Design review of a minibinder against a pyridoxamine 5'-phosphate oxidase family protein

The target is a pyridoxamine 5'-phosphate oxidase family protein from Microbacteriaceae, possibly a single domain of it. The site spans helices, strands and loops, mixing exposed hydrophobic side chains with charged ones.

Target sequence: MADDSVSVTKQLTVAECWSLLEKDGVGRLATATVDPVTGDVTPDIFPINFHVFQERILFRTAPGSKLIDLTEQPTVAFQTDGHRGRIHWSVVARGVARRMMFDADILESGILDLQSTLPTEKWNYVRIEVETITGIRFDAAR

Starting binder, 69 residues with two helices: SKERELRLLEKMYKPAKEGKESWKDFLKEAKKNPSPIKREHLIKKFEKEIKIVKERIASAEKNIKEVKQ

Predicted complex (target, then binder):
Amino acid sequence: MADDSVSVTKQLTVAECWSLLEKDGVGRLATATVDPVTGDVTPDIFPINFHVFQERILFRTAPGSKLIDLTEQPTVAFQTDGHRGRIHWSVVARGVARRMMFDADILESGILDLQSTLPTEKWNYVRIEVETITGIRFDAAR
Amino acid sequence: SKERELRLLEKMYKPAKEGKESWKDFLKEAKKNPSPIKREHLIKKFEKEIKIVKERIASAEKNIKEVKQ
């Protein structure tokens, strides 16, 4: 075959996924709300600055409806991606978001040292208890 | 270290106080909601958030005091 255009997409192991997330970064959080009358599901997605500690994904959020929505429907997905040269990767984590309530946990986690590419500091700290983590990598040159 | 712990506690304390004021503002807006059911629900939720943040502020103040001893 002169041109094998089949992209090589490889699944990452769980350990490889966590290794790619050990550096603080920017990702996307997917949430959903359920209308208690109609049963309608409304998805949402927004950027977060994240920090990983003990295989949990931590982030900050401001007071507001997004935090309330998380306390009512805590099932979330998180995604981030990146590249090193031509090799691209994407990681998705799924789990349950819990507000961090205790100073000792917040202090131990390292989240207070998280730098932000977003303009404002946040007041609430949330931890995703990850149930599954998956990822892929591929060579984007083809 | 004791100095690093104090710095991190202060980083939690100031935003928590500012966050309390934000929740109070959300509560004021919730009281204007035209739906009686949604209004009651939001008031209850925001009052709970105010209670939570007050507890965090008290905890931070206690921890700062203990570290300084």
């Amino acid at each position: 075959m002169a041109d094998d255009s089949v992209s090589v997409t490889k699944q990452l192991t769980v350990a490889e996924c966590w290794s790619l997330l050990e550096k603080d970064g920017v990702g996307r959080l997917a949430t959903a709300t359920v209308d208690p009358v109609t049963g309608d599901v409304t998805p949402d997605i927004f950027p977060i600055n994240f920090h990983v500690f003990q295989e949990r994904i931590l982030f900050r959020t401001a007071p507001g409806s997004k935090l309330i929505d998380l306390t009512e429907q805590p099932t979330v997905a998180f995604q981030t991606d990146g590249h090193r040269g031509r090799i691209h990767w994407s990681v998705v984590a799924r789990g349950v978001a819990r507000r961090m309530m205790f100073d000792a946990d917040i202090l131990e986690s390292g989240i207070l040292d998280l730098q932000s590419t977003l303009p404002t500091e946040k007041w609430n700290y949330v931890r995703i208890e990850v149930e599954t983590i998956t990822g892929i990598r591929f060579d984007a040159a083809r | 270290s004791k100095e690093r712990e104090l710095r991190l506690l202060e980083k939690m304390y100031k935003p928590a106080k500012e966050g309390k004021e934000s929740w109070k503002d959300f509560l004021k807006e919730a009281k204007k909601n035209p739906s009686p059911i949604k209004r009651e629900h939001l008031i209850k939720k925001f009052e709970k958030e105010i209670k939570i943040v007050k507890e965090r502020i008290a905890s931070a103040e206690k921890n700062i005091k203990e570290v300084k001893q």

All structures and binding outcomes here are predictions, with no affinity measurements behind them.

In the starting model, the binder's first helix lays L8 and M12 against target L107 and L112, and W23 and F26 against target P63 and G64. Its second helix reaches target I68, E72, R99, M101 and D103. Each mutant is compared with the baseline, the best design so far, and all mutations are in the binder.

G19P makes the modelled interaction much weaker. G19, in the first helix, only grazes target P63 and W123, and with proline there the binder cannot be placed reliably. Proline lacks the amide hydrogen a helix uses, so distortion is a likely cause.

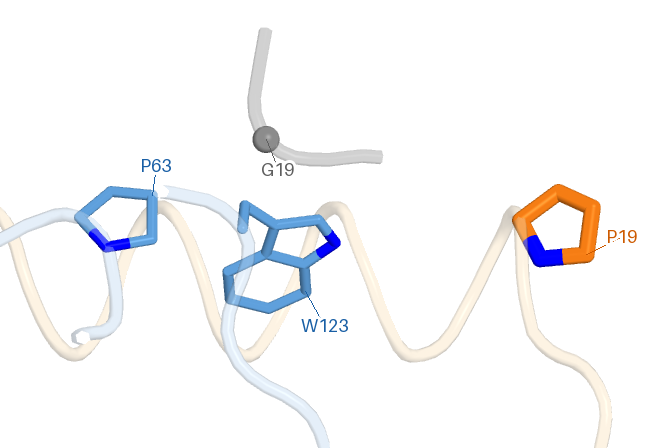
G19P is overlaid on the earlier pose near target P63 and W123, with the old side chain gray, the new one orange and target residues blue. In every panel, a dashed line is a polar contact in that particular model; a bond that most other predictions lack is treated as absent in the text.

A60V makes the modelled interaction much stronger. Alanine, late in the second helix, hardly reaches target D103, whereas V60 forms a backbone hydrogen bond with it. Binder K11 also gains packing against target L112. Valine's side chain cannot hydrogen-bond, so it may help by adjusting how the helices sit. This mutant becomes the baseline.

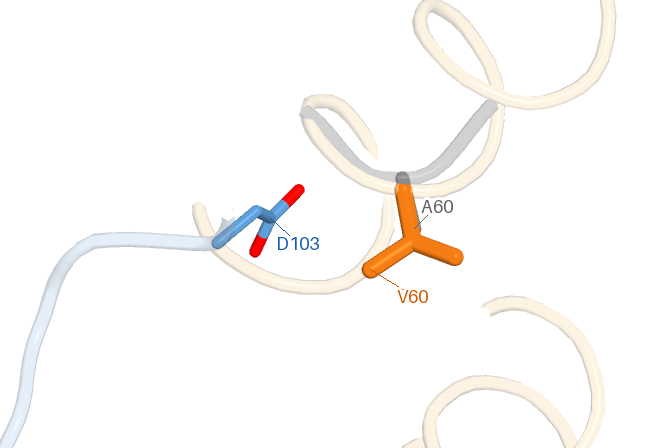
A60V is shown beside target D103.

P15L/G19A has a strongly negative predicted effect. Both new first-helix side chains rest on target W123, but binder K11 loses its packing on target L112 and its salt bridge to D113, and binder I52 leaves target M101. The added bulk may displace the binder.

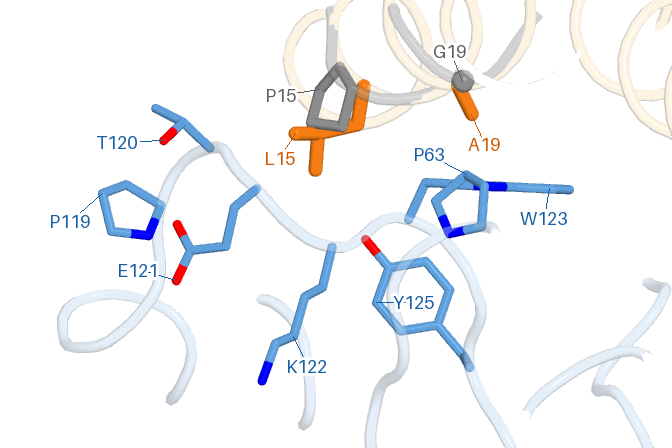
P15L/G19A is shown with target P63 and the stretch around W123.

P15L alone is expected to give a weaker binder. Leucine contacts target W123 as proline does, yet binder K11 loses the same two interactions and M12 leaves target Y125. The milder decline suggests that G19A adds a cost when paired with L15.

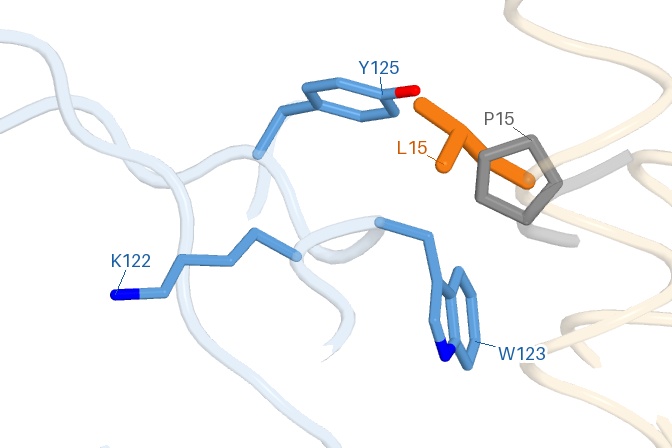
P15L is shown against target K122, W123 and Y125.

P15L/K38R is less likely to bind, by the model. In the second helix, K38 has no consistent partner, while R38 forms a salt bridge with target D35 and touches V37. L15 adds a backbone hydrogen bond to target W123. These gains apparently fail to offset the recurring losses at binder K11 and M12.

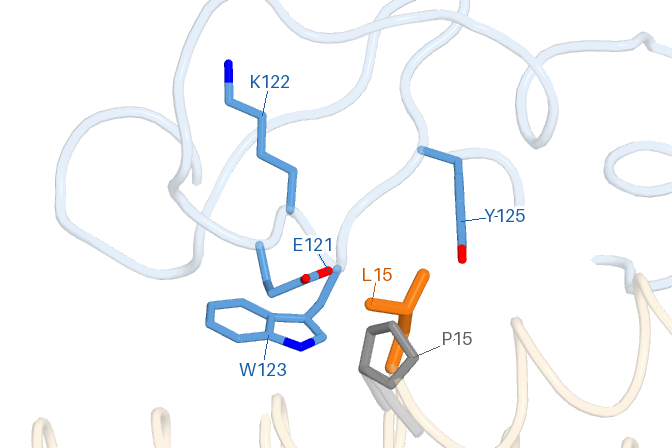
P15L is shown among target E121, K122, W123 and Y125.

With E49V/I52P, the modelled interaction gets far weaker. Binder E49 normally pairs with target R99 and leans on I68, while binder I52 meets target M101. The mutant has no dependable pose, which could reflect the lost charge, a proline in the second helix, or both.

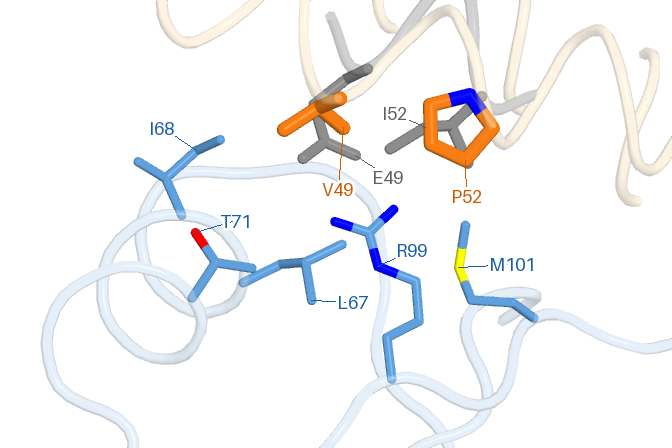
E49V/I52P is overlaid on the earlier pose near target I68, R99 and M101.

F26M/V60P is expected to be a much weaker binder. Methionine keeps phenylalanine's contacts with target P63 and G64, but the hydrogen bonds from binder positions 59 and 60 to target D103 both disappear. That points toward the proline, although neither mutation is tested alone.

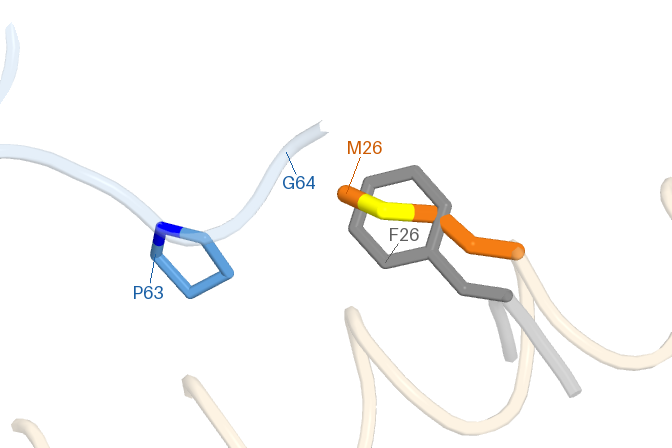
F26M is shown beside target P63 and G64.

For A16G/S59N, the predicted effect is strongly negative. A16 only brushes target W123, S59 hydrogen-bonds to target D103, and the mutant finds no convincing placement. Glycine may loosen the first helix, or asparagine may fit poorly where serine sits.

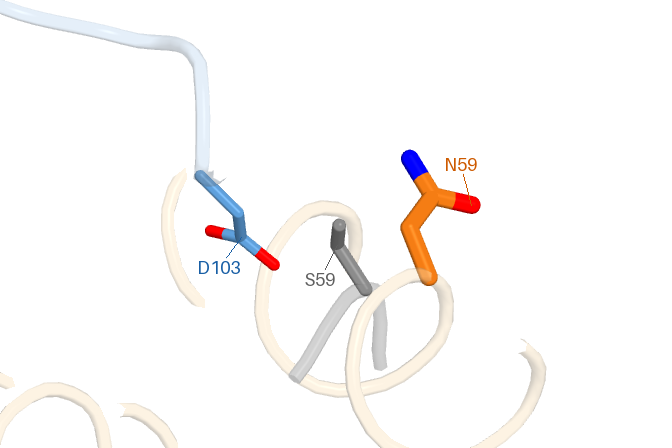
S59N is overlaid on the earlier pose beside target D103.

M12D/K45P is far less likely to bind, by the model, which leaves its position uncertain. Baseline M12 nestles among target D103, I106, L107, L112 and Y125, and K45 lies against target I68 and E72. A carboxylate in that largely hydrophobic patch and a proline within the second helix are both plausible liabilities.

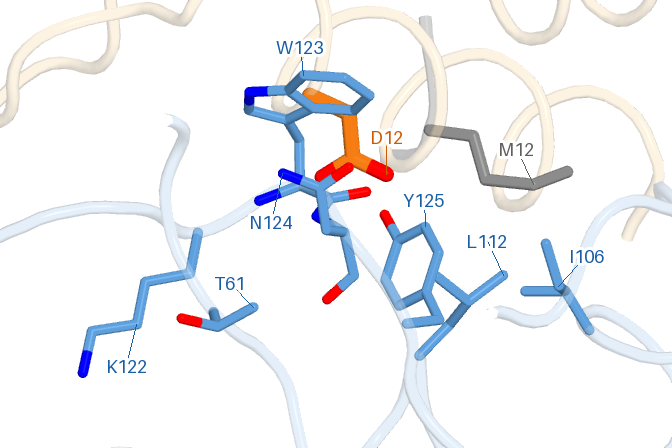
M12D is overlaid on the earlier pose near target I106, L112 and Y125.

M12F/V60M greatly weakens the modelled interaction. Without a reliable pose, neither M12's packing nor V60's bond to target D103 has a clear replacement. Both positions stay hydrophobic, so size or shape may matter at one or both.

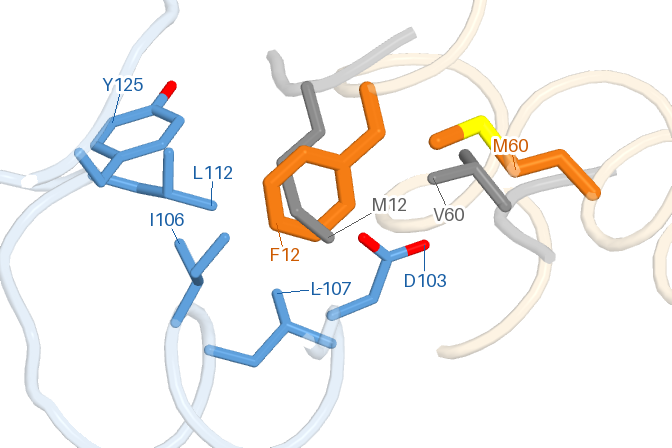
M12F/V60M is shown with target D103, I106, L107, L112 and Y125.

F26Y/R56P has a large negative predicted effect. Y26 keeps the old packing and adds a hydrogen bond to the backbone of target P63. P56 trades arginine's salt bridge with target D103 for contact with M101 and F102. Binder K11 and M12 also lose contacts, consistent with proline bending the second helix and shifting the interface.

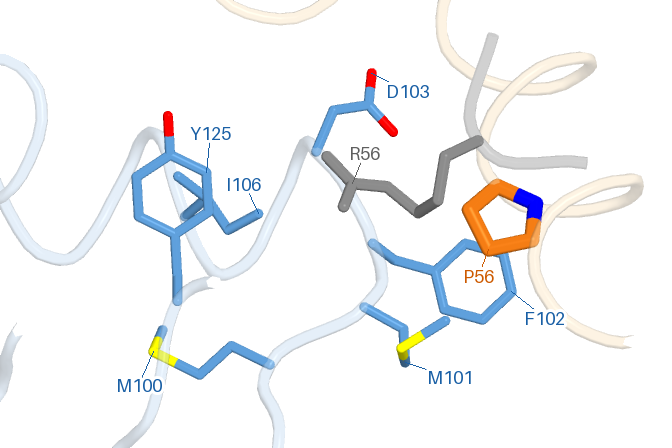
R56P is shown near target M101, F102 and D103.

With L8R, the binder is expected to be weaker. Leucine's packing on target L107 and L112 gives way to a hydrogen bond to the L107 backbone and a salt bridge with D113. Binder K11 loses its bond to the target L112 backbone. Polar contacts seem a poor exchange for covering these leucines.

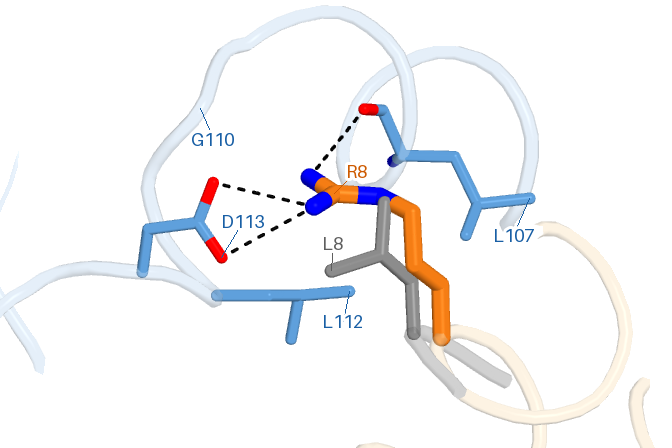
L8R is shown with target L107, G110, L112 and D113.

With E5K/H41Y, the binder is expected to be stronger. Y41, in the second helix, rests against target P36, replacing histidine's hydrogen bond to target E72. K5 just reaches target L107, where E5 has no lasting contact, and binder R56 gains a hydrogen bond to the target M100 backbone. Ring packing on proline could help, as could positive charge near an acidic surface. Both mutations join A60V in the baseline.

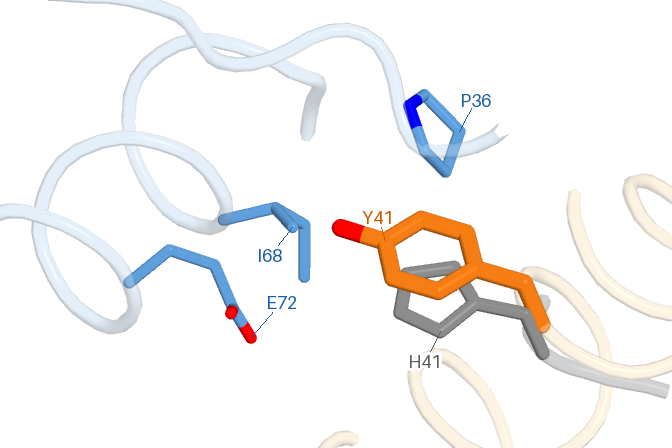
H41Y is shown with target P36, I68 and E72.

K38A/Y41W leaves the modelled interaction about the same. Alanine drops the contact that K38 now makes with target V37, while tryptophan keeps target P36 and adds I68 and E72. The changes may cancel, or each may matter little. Neither is kept.

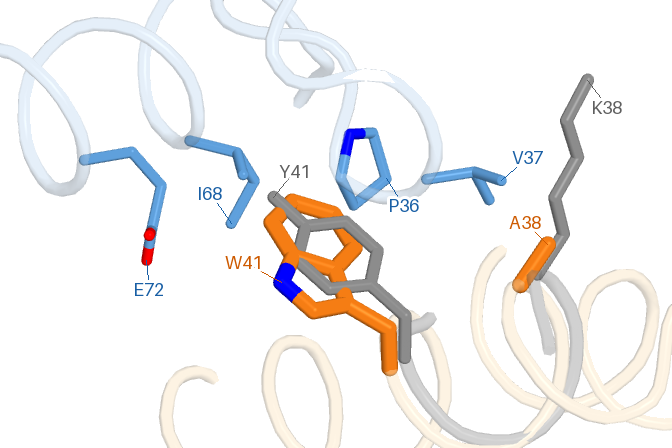
K38A/Y41W is shown near target P36, V37, I68 and E72.

G19A/W23F has a positive predicted effect. A19 packs against target P63 and W123, where glycine offers only marginal contact. F23 keeps target P63 but exchanges G64, L67 and I68 for W123, which binder I52, V53 and R56 also newly engage. Since G19A appears costly alongside L15 and W23, its value probably depends on its neighbours, and the smaller ring may make room for it. Both mutations enter the baseline.

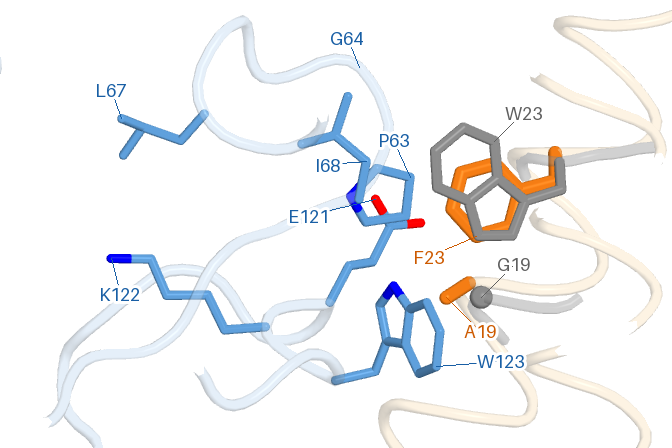
G19A/W23F is shown with target residues including P63, I68 and W123.

For R4Y/Y41L, the predicted effect is roughly neutral. Y4 replaces arginine's salt bridge to target D113 with a hydrogen bond, and leucine takes over tyrosine's contact with target P36. Keeping both partners may explain the tolerance. The baseline stays.

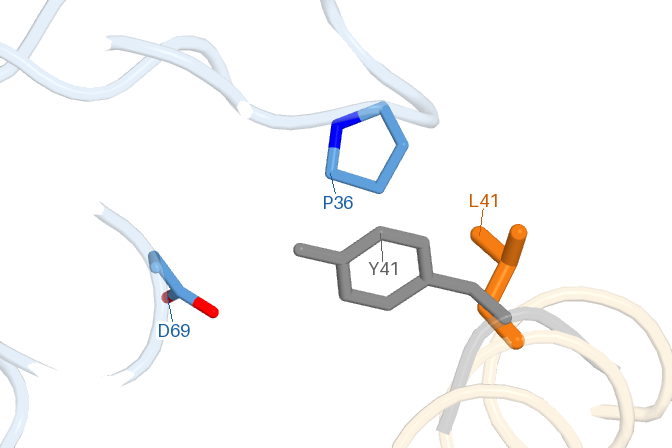
Y41L is shown with target P36 and D69.

L8I weakens the modelled interaction. Isoleucine holds target L112 but loses L107, and binder V60 loses its backbone bond to target D103. As with L8R, spanning both target leucines seems to matter, and branching nearer the backbone may prevent it.

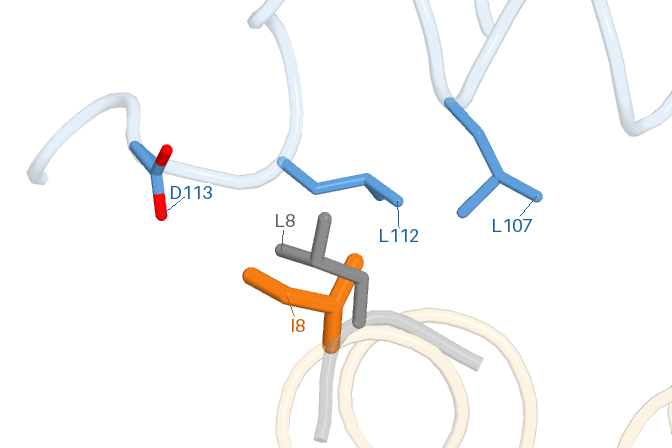
L8I is shown beside target L107, L112 and D113.

K38E is about as likely to bind as the baseline, by the model, and is not kept. It reverses the charge and gives up contact with target V37, suggesting that this position contributes little.

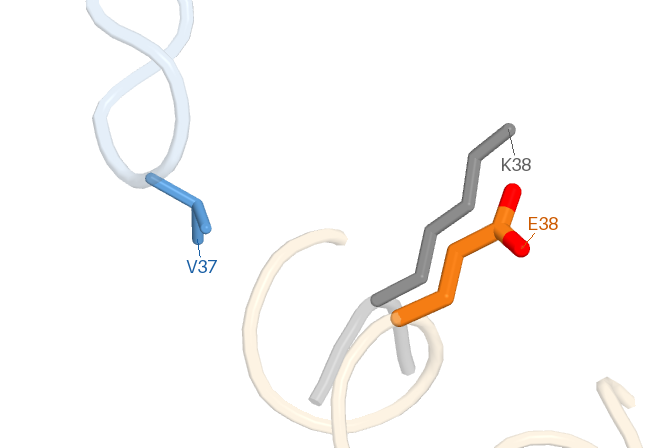
K38E is shown beside target V37.

E49D has a negative predicted effect. Aspartate preserves the salt bridge to target R99 but no longer touches I68, and binder R56 stops packing against target W123. Glutamate's extra methylene probably lets it serve both partners.

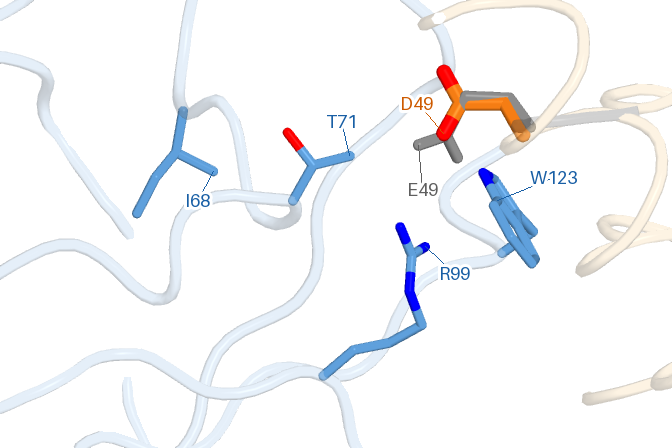
E49D is shown with target I68, T71, R99 and W123.

The best design is E5K/G19A/W23F/H41Y/A60V, expected to be a much stronger binder than the starting one.

Final sequence: SKERKLRLLEKMYKPAKEAKESFKDFLKEAKKNPSPIKREYLIKKFEKEIKIVKERIASVEKNIKEVKQ

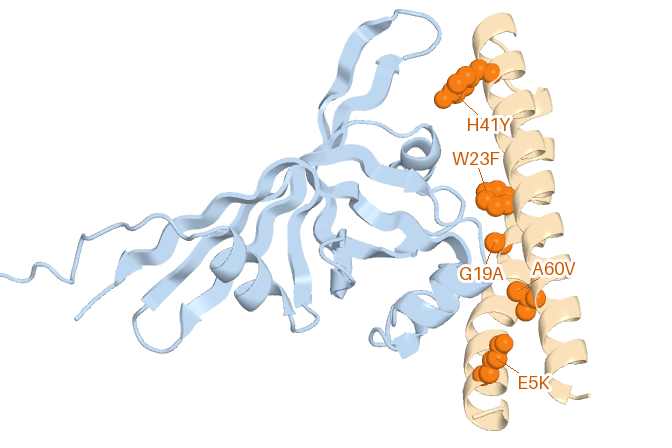
The final complex is shown with the target pale blue, the binder pale orange and side chains that differ from the start as orange spheres.

On the first helix, the predictions favor leucine at binder position 8 and methionine at 12 over target L107 and L112, with K11 pairing with target D113. They favor compact packing around target P63 and W123 from binder P15, A19 and F23, the last two supported only as a pair. Binder F26 covers target P63 and G64.

On the second helix, they favor glutamate at 49 to reach both target R99 and I68, with I52, V53 and R56 gathered around target W123. Valine at 60 gives the largest predicted gain, and joins S59 and N63 in hydrogen bonding to target D103. Binder position 41 accepts an aromatic residue or leucine against target P36, while 4 and 38 look tolerant.

The predictions argue against leucine at 15, arginine or isoleucine at 8, and a shorter acid at 49. Every mutant that adds a helical proline is predicted to bind much more weakly, although only G19P tests one alone. Extra hydrogen bonds or salt bridges are not favored when they come at the expense of packing around target L107, L112 and Y125.